Researcher: The target is subunit F of the V-type ATP synthase from Synergistales, possibly just one domain of it, and the binder is an antibody Fv.

The target sequence is: MSSNPGKLKMAAVGDYESILPFQAVGIDPFFMEQGEEEQLRNLLKQLLQERYAVVFMVDRLYETQQEFIRELNESYPVSILPVPGVQGSTGIGVESIRASVERAVGMDIFSVE

The starting Fv is: VH: EVQLVQSGAEVKKPGASVKVSCKASGYVSSKDDIYWVRQAPGQGLEWIGEILNLIEGINFNEKFKSRATLTVDTSTSTAYLELSSLRSEDTAVYYCARGHKMEYWGQGTLVTVSS VL: DIQMTQSPSSLSASVGDRVTITCKASQNVYSQFAWFQQKPGKAPKGLIYSATSLQSGVPSRFSGSGSGTDFTLTISSLQPEDFATYYCQQGFAVPFTFGQGTKVEIK

Modelled complex:
């Protein structure tokens, strides 16, 4: 269920530590610590079917799906983007996440009310 | 050049089912999505559903979900819409379209439901 | 469902006129938005996708603008082949609803 009708659906896919900061700013979390290639592919299919517009994906998972992601990005109105995993407990801050989101959607959605 | 050819007009009674076909010819990407849209006489366009080929996904307008079935025969490049439990308000021209920008359209199939 | 409301429902215009048609979405659809042209007895034809991008083969006199909830289709110099009904469609949320149509007629 979408928590905010009319708002861009954004997802973050990856290990708990890496995607928790994305959840903190209202991005839908999809925790996947280890995933078989097929499980990850099926999650991407689900996200596309549910019309997610932006998918942030930790780079180690992204790399296992490069060709499929390329096809999805070319064929659908979606941006599936790699993000680095957290570099210890002080990795990603809110401002770094804002920059990544703004780059992905081409606008500053956090400063618009 | 891509062409979409749909099956011929159908006349049905209430409660029956109809199966409309949409065959693609020419250079066609097997990854192209397929959309179904209908238009009642003198009315606007209504989106019925889609097949998202790359992800093997199917989405429906909830209005039709219990009565509609969308399938594809990839060996013949033919898509099908089956609509069951027909009512008079299902009388419409049914269109298929292909491409993620809906670039290619079939000629339409008139389905008339009359009691 | 997202309601798409077009204005006007119909208009009369002469060849060479500048024509504008508007479409309002009942909620934010960002730029997931398209315009279609339909002539009597024919299938719709795509004109504009992603709110502002011209479909291949569509004359440059057609242009789209807007984002969010308010969208406009402009025909800068109406030609005889442009007399048709125009529909907007949002592509943001299933079901991908269409506007009710705007009929452009010869004055």
């Amino acid at each position: 269920m979408s928590s905010n009708p009319g708002k861009l659906k954004m997802a973050a896919v990856g290990d708990y530590e890496s995607i928790l900061p994305f959840q903190a700013v209202g991005i839908d979390p999809f925790f996947m610590e280890q995933g078989e290639e097929e499980q990850l592919r099926n999650l991407l299919k689900q996200l596309l079917q549910e019309r997610y517009a932006v998918v942030f994906m930790v780079d180690r998972l992204y790399e296992t799906q490069q060709e499929f992601i390329r096809e999805l990005n070319e064929s659908y109105p979606v941006s599936i983007l790699p993000v680095p995993g957290v570099q210890g407990s002080t990795g990603i801050g809110v401002e770094s996440i804002r920059a990544s989101v703004e780059r992905a959607v081409g606008m500053d959605i956090f400063s618009v009310e | 050049e891509v062409q979409l050819v749909q099956s011929g007009a159908e006349v049905k009674k209430p409660g029956a089912s109809v199966k409309v076909s949409c065959k693609a010819s020419g250079y066609v990407s097997s990854k192209d999505d397929i959309y179904w849209v209908r238009q009642a006489p003198g009315q606007g366009l209504e989106w019925i559903g889609e097949i998202l080929n790359l992800i093997e996904g199917i989405n429906f307008n909830e209005k039709f979900k219990s009565r509609a079935t969308l399938t594809v025969d990839t060996s013949t490049s033919t898509a099908y819409l089956e609509l069951s439990s027909l009512r008079s308000e299902d009388t419409a021209v049914y269109y298929c379209a292909r491409g993620h920008k809906m670039e290619y359209w079939g000629q339409g199939t008139l389905v008339t439901v009359s009691s | 469902d997202i309601q798409m409301t077009q204005s006007p429902s119909s208009l009369s215009a002469s060849v060479g006129d500048r024509v504008t048609i508007t479409c309002k979405a009942s909620q934010n659809v960002y730029s997931q938005f398209a315009w279609f042209q339909q002539k009597p007895g024919k299938a719709p034809k795509g004109l504009i996708y992603s709110a502002t991008s011209l479909q291949s083969g569509v004359p440059s006199r057609f242009s789209g603008s807007g984002s969010g909830t308010d969208f406009t289709l402009t025909i800068s110099s109406l030609q005889p082949e442009d007399f048709a009904t125009y529909y907007c469609q949002q592509g943001f949320a299933v079901p991908f609803t269409f506007g009710q149509g705007t009929k452009v007629e010869i004055k």

Where does it sit on the target?

Modeller: The site spans helical residues K45, L48, Q49, F68, E71, L72 and S75, and loop residues P5 to L8, R51, Y76 and P77. The heavy chain mainly faces the helices, and the light chain the N-terminal loop and R51. Every structure and binding outcome here comes from a model, not from a measurement.

Antibody residues carry H: or L:, target residues have no prefix, and numbering is sequential along each chain. Each round is compared with the reference, the best design so far.

Researcher: What does H:I55T do?

Modeller: It is predicted to bind worse. The isoleucine in CDR-H2 lies against K45, L48 and Q49, whereas threonine leaves the model without a reliable pose. A hydroxyl probably suits this partly greasy patch poorly.

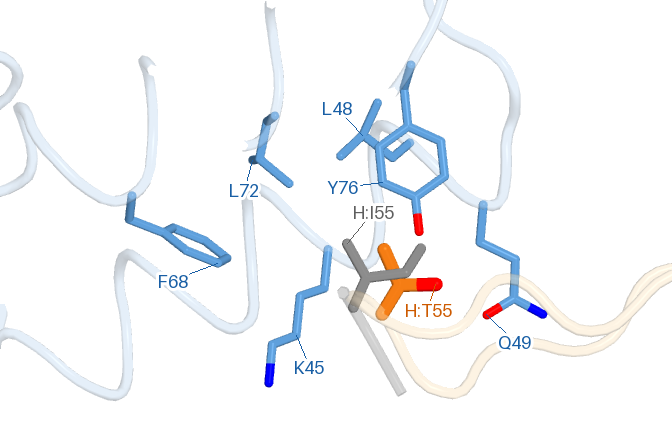
H:I55T near K45, L48 and Q49, with the old side chain gray, the new one orange and target residues blue. Each close-up shows one of several predicted models, with close polar atoms joined by dashes; the text goes by what most predictions agree on, which may be fewer bonds.

Researcher: And H:H100N, in CDR-H3?

Modeller: Predicted affinity is essentially unchanged. Histidine only grazes S75, and asparagine rests against it more fully, but to no evident gain. The starting design remains the reference.

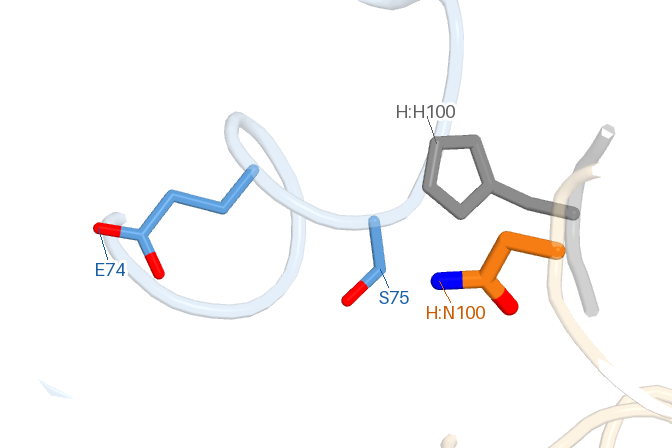
H:H100N beside target residues E74 and S75.

Researcher: What about H:I55V?

Modeller: Predicted affinity increases, and this becomes the reference. Valine keeps the packing on K45 and L48 but gives up Q49, and H:N59 loses its hydrogen bond to the Q49 side chain. Those losses don't explain a gain. Still, valine is nearly the same shape as threonine, which suggests that threonine's problem is polarity rather than size.

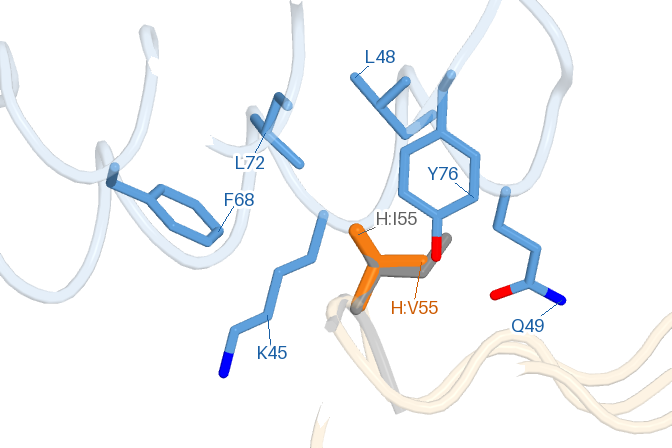
H:I55V with K45, L48, Q49 and nearby target residues.

Researcher: How does L:N28R fare?

Modeller: It is computed to be neutral. Asparagine in CDR-L1 brushes G6, and arginine also reaches toward D108 and I109. These contacts are glancing, with no salt bridge to D108, and the substitution is not kept.

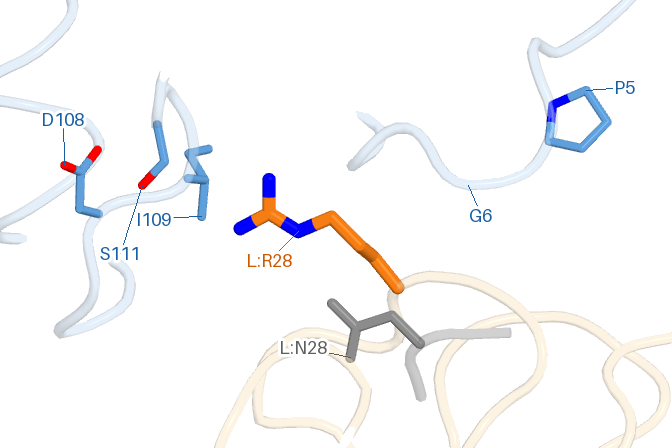
L:N28R near target residues G6, D108 and I109.

Researcher: And its neighbour, L:Q27Y?

Modeller: It is predicted to bind about as well as the reference, which stays. Glutamine leans on P5 and tyrosine on G6, apparently an even trade along the N-terminal loop.

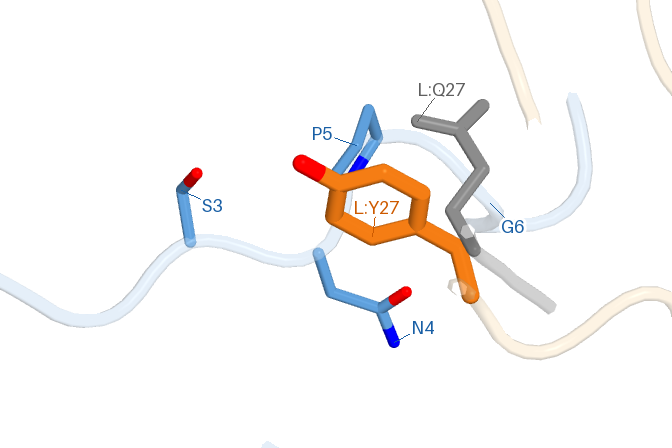
L:Q27Y alongside target residues S3 to G6.

Researcher: What happens with H:G57N?

Modeller: That is predicted to destabilize the complex. Glycine hardly meets Q49; asparagine presses against it, and the pose shifts. New hydrogen bonds link the H:L54 backbone to Y76 and the L:G91 backbone to R51, and H:V55 gains packing on Y76.

However, the H:E50 salt bridge to R51 is lost, as are the hydrogen bonds from H:I58 and H:N59 to Q49. CDR-H2 may need glycine's small size or flexibility to sit as it does, so glycine stays.

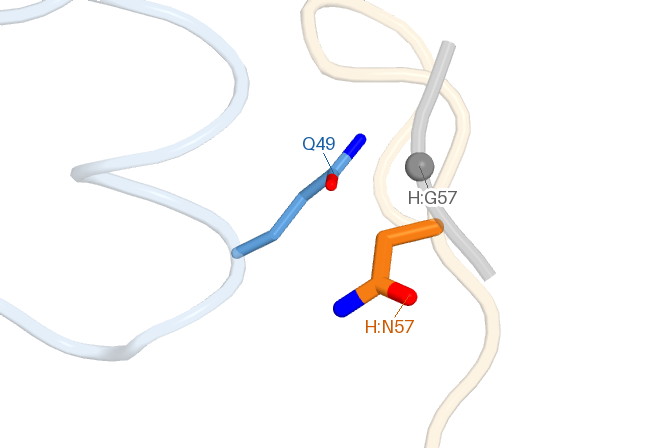
H:G57N next to target residue Q49.

Researcher: What about H:I58T?

Modeller: Predicted affinity holds level, so isoleucine stays. Both residues hydrogen-bond to Q49 through their backbone, which is probably why the side chain makes so little difference.

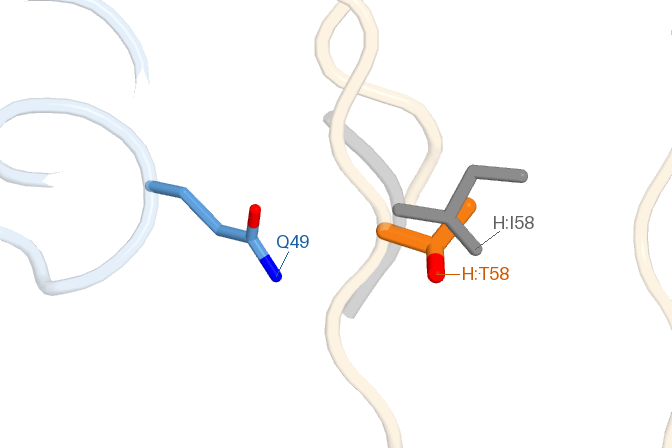
H:I58T with target residue Q49.

Researcher: How about H:L54Y?

Modeller: It is predicted to bind far worse and is dropped. Leucine nestles among F68, E71, L72 and Y76, a largely hydrophobic patch. With tyrosine, no dependable pose emerges. A long, rigid ring may not fit where the branched leucine does.

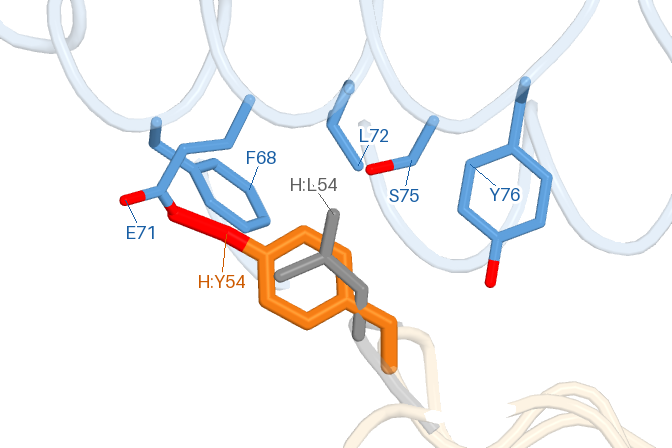
H:L54Y among target residues F68, E71, L72, S75 and Y76.

Researcher: And L:Y30R?

Modeller: There is no clear change in predicted affinity, and the reference stands. Tyrosine lies against L8 and I109, while arginine keeps only L8, perhaps using the nonpolar stretch of its side chain. The I109 contact seems dispensable.

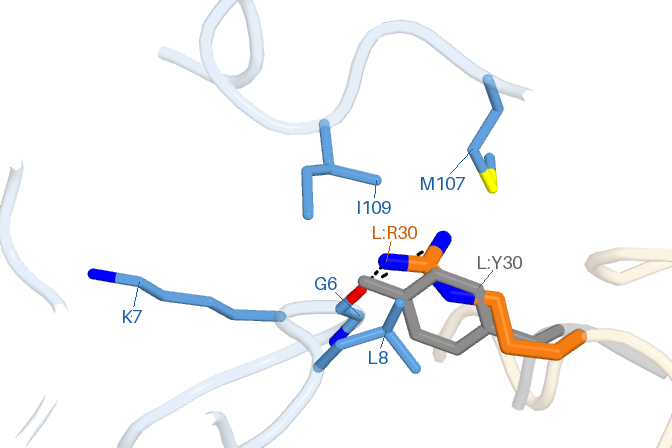
L:Y30R near target residues L8 and I109.

Researcher: What does L:F96Y do in CDR-L3?

Modeller: It is computed to be unfavorable and is not kept. Phenylalanine packs against R51, and tyrosine adds a hydrogen bond to it. The H:L54 and H:V55 backbones also gain hydrogen bonds to Y76 and Q49 respectively, and L:Y30 meets M107.

But the H:E50 salt bridge and the bonds from H:I58 and H:N59 to Q49 disappear, just as with H:G57N. The added hydroxyl plausibly disturbs more around R51 than its own bond repays.

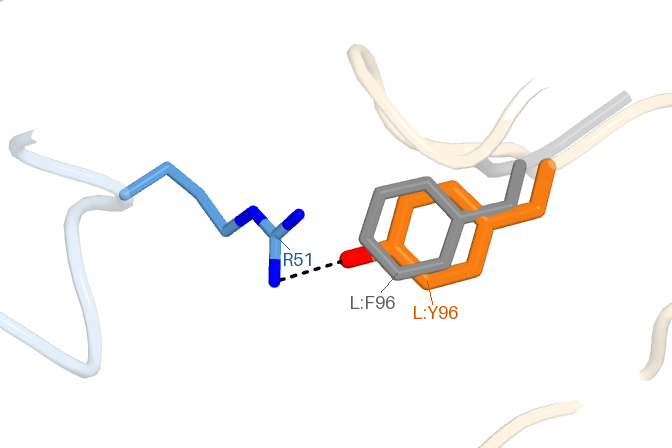
L:F96Y beside target residue R51.

Researcher: What about H:E56D?

Modeller: It is predicted to neither stabilize nor destabilize the complex. Both acids form a salt bridge with K45, whose flexible side chain can presumably adjust to the shorter aspartate. Glutamate stays.

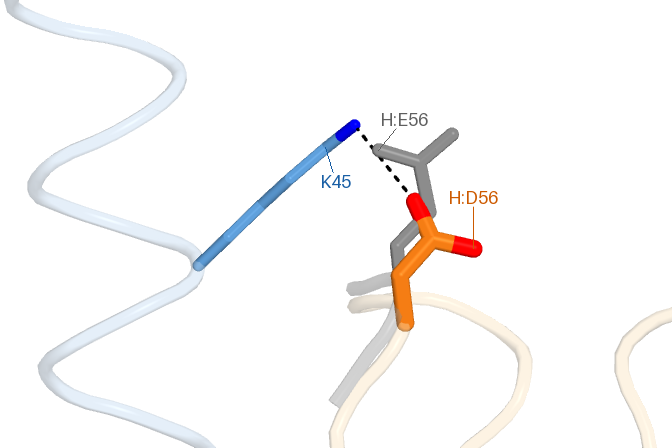
H:E56D with target residue K45.

Researcher: And L:G91S?

Modeller: This is predicted to bind better and joins H:I55V in the reference. Glycine has no consistent contact with the target, and serine only skims R51, too little to explain the gain. Serine might steady CDR-L3 by restricting its backbone, but that is conjecture.

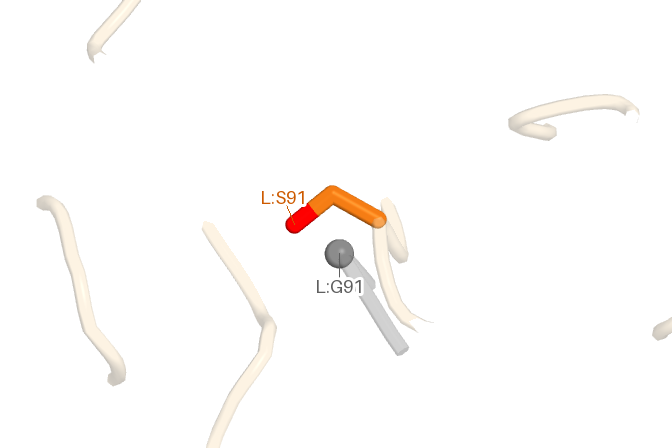
L:G91S, with no target residue close enough to be drawn.

Researcher: How does L:F96D fare?

Modeller: It is computed to be favorable and is carried forward. Aspartate replaces the ring's packing on R51 with a salt bridge. The L:S91 backbone now hydrogen-bonds to R51, L:V94 packs against it, and the H:E50 salt bridge survives.

A small acid seems to complement the arginine while leaving room for its other partners. The comparison with tyrosine is imperfect, though, because only aspartate is modelled alongside L:S91.

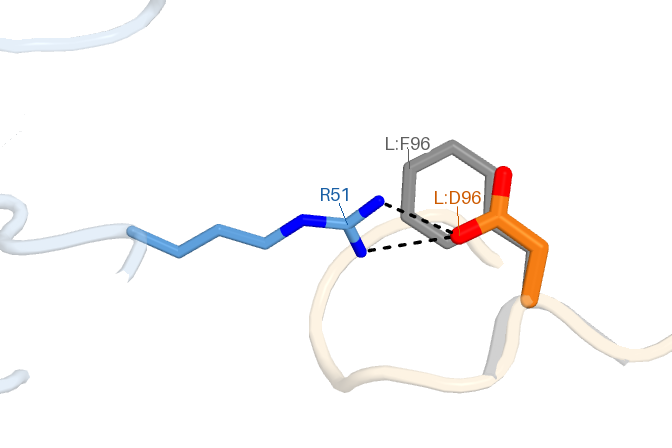
L:F96D beside target residue R51.

Researcher: What happens with H:E50V?

Modeller: Predicted affinity stays about the same, and so does the reference. Valine in CDR-H2 gives up the salt bridge and scarcely reaches R51. H:N59 gains a hydrogen bond to R51, the backbone bond to Q49 passes from H:I58 to H:V55, and L:I2 meets P5. With L:D96 already pairing with R51, another acid may be redundant.

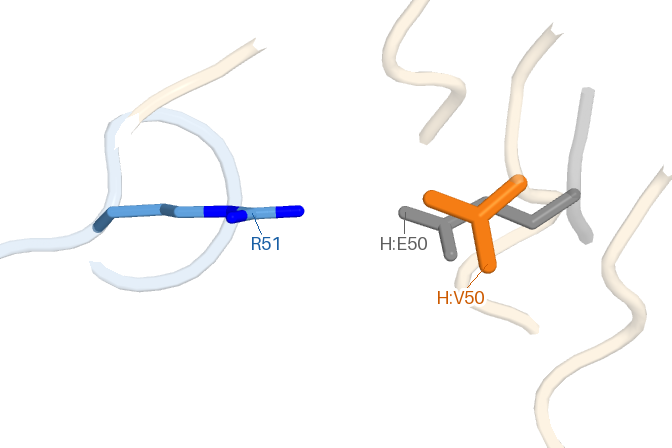
H:E50V near target residue R51.

Researcher: And H:L54F?

Modeller: Predicted affinity decreases sharply. Phenylalanine touches F68, E71, L72 and Y76 just as leucine does, and H:V55 gains packing on Y76, so the contacts don't account for the drop. Since tyrosine also fares badly, the likely cause is the ring's bulk or shape rather than a hydroxyl.

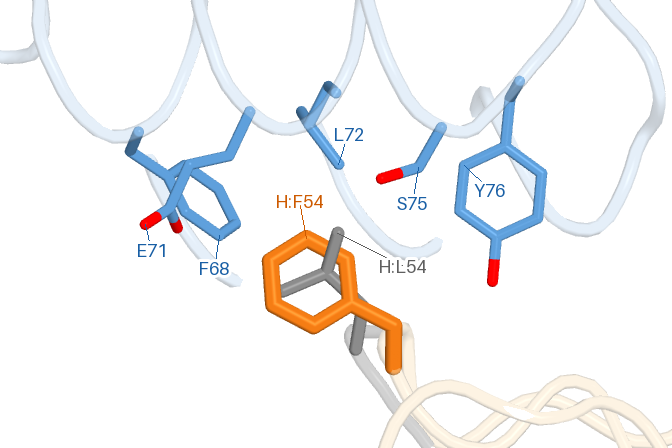
H:L54F among target residues F68, E71, L72, S75 and Y76.

Researcher: Which design comes out best overall?

Modeller: H:I55V + L:G91S + L:F96D. It is predicted to bind far better than the starting Fv, with moderate confidence in the modelled interface.

Its sequence is: VH: EVQLVQSGAEVKKPGASVKVSCKASGYVSSKDDIYWVRQAPGQGLEWIGEILNLVEGINFNEKFKSRATLTVDTSTSTAYLELSSLRSEDTAVYYCARGHKMEYWGQGTLVTVSS VL: DIQMTQSPSSLSASVGDRVTITCKASQNVYSQFAWFQQKPGKAPKGLIYSATSLQSGVPSRFSGSGSGTDFTLTISSLQPEDFATYYCQQSFAVPDTFGQGTKVEIK

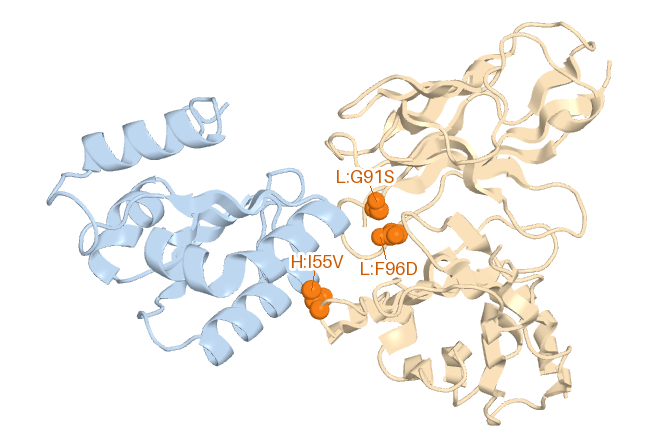
The whole final complex, with the target pale blue, the binder pale orange and side chains that differ from the start as orange spheres.

Researcher: So what does this target want from a binder?

Modeller: On the helices, the predictions favor compact aliphatic side chains: leucine at H:54 against F68, E71, L72 and Y76, and valine at H:55 against K45 and L48. Around R51, they favor aspartate at L:96 with serine at L:91, and in that setting H:E50 is replaceable. Either acid serves at H:56 opposite K45, and H:I58 and H:N59 hold Q49 through hydrogen bonds involving backbone.

H:K31 pairs with E71, H:D33 bonds to Y76, and L:F92 covers G6 and L8, though no round tests these. The substitutions in CDR-L1 and at H:100 make little difference.

The predictions disfavor aromatic rings at H:54, polar threonine at H:55, asparagine in place of H:G57, and tyrosine at L:96, even where the substitution adds a contact.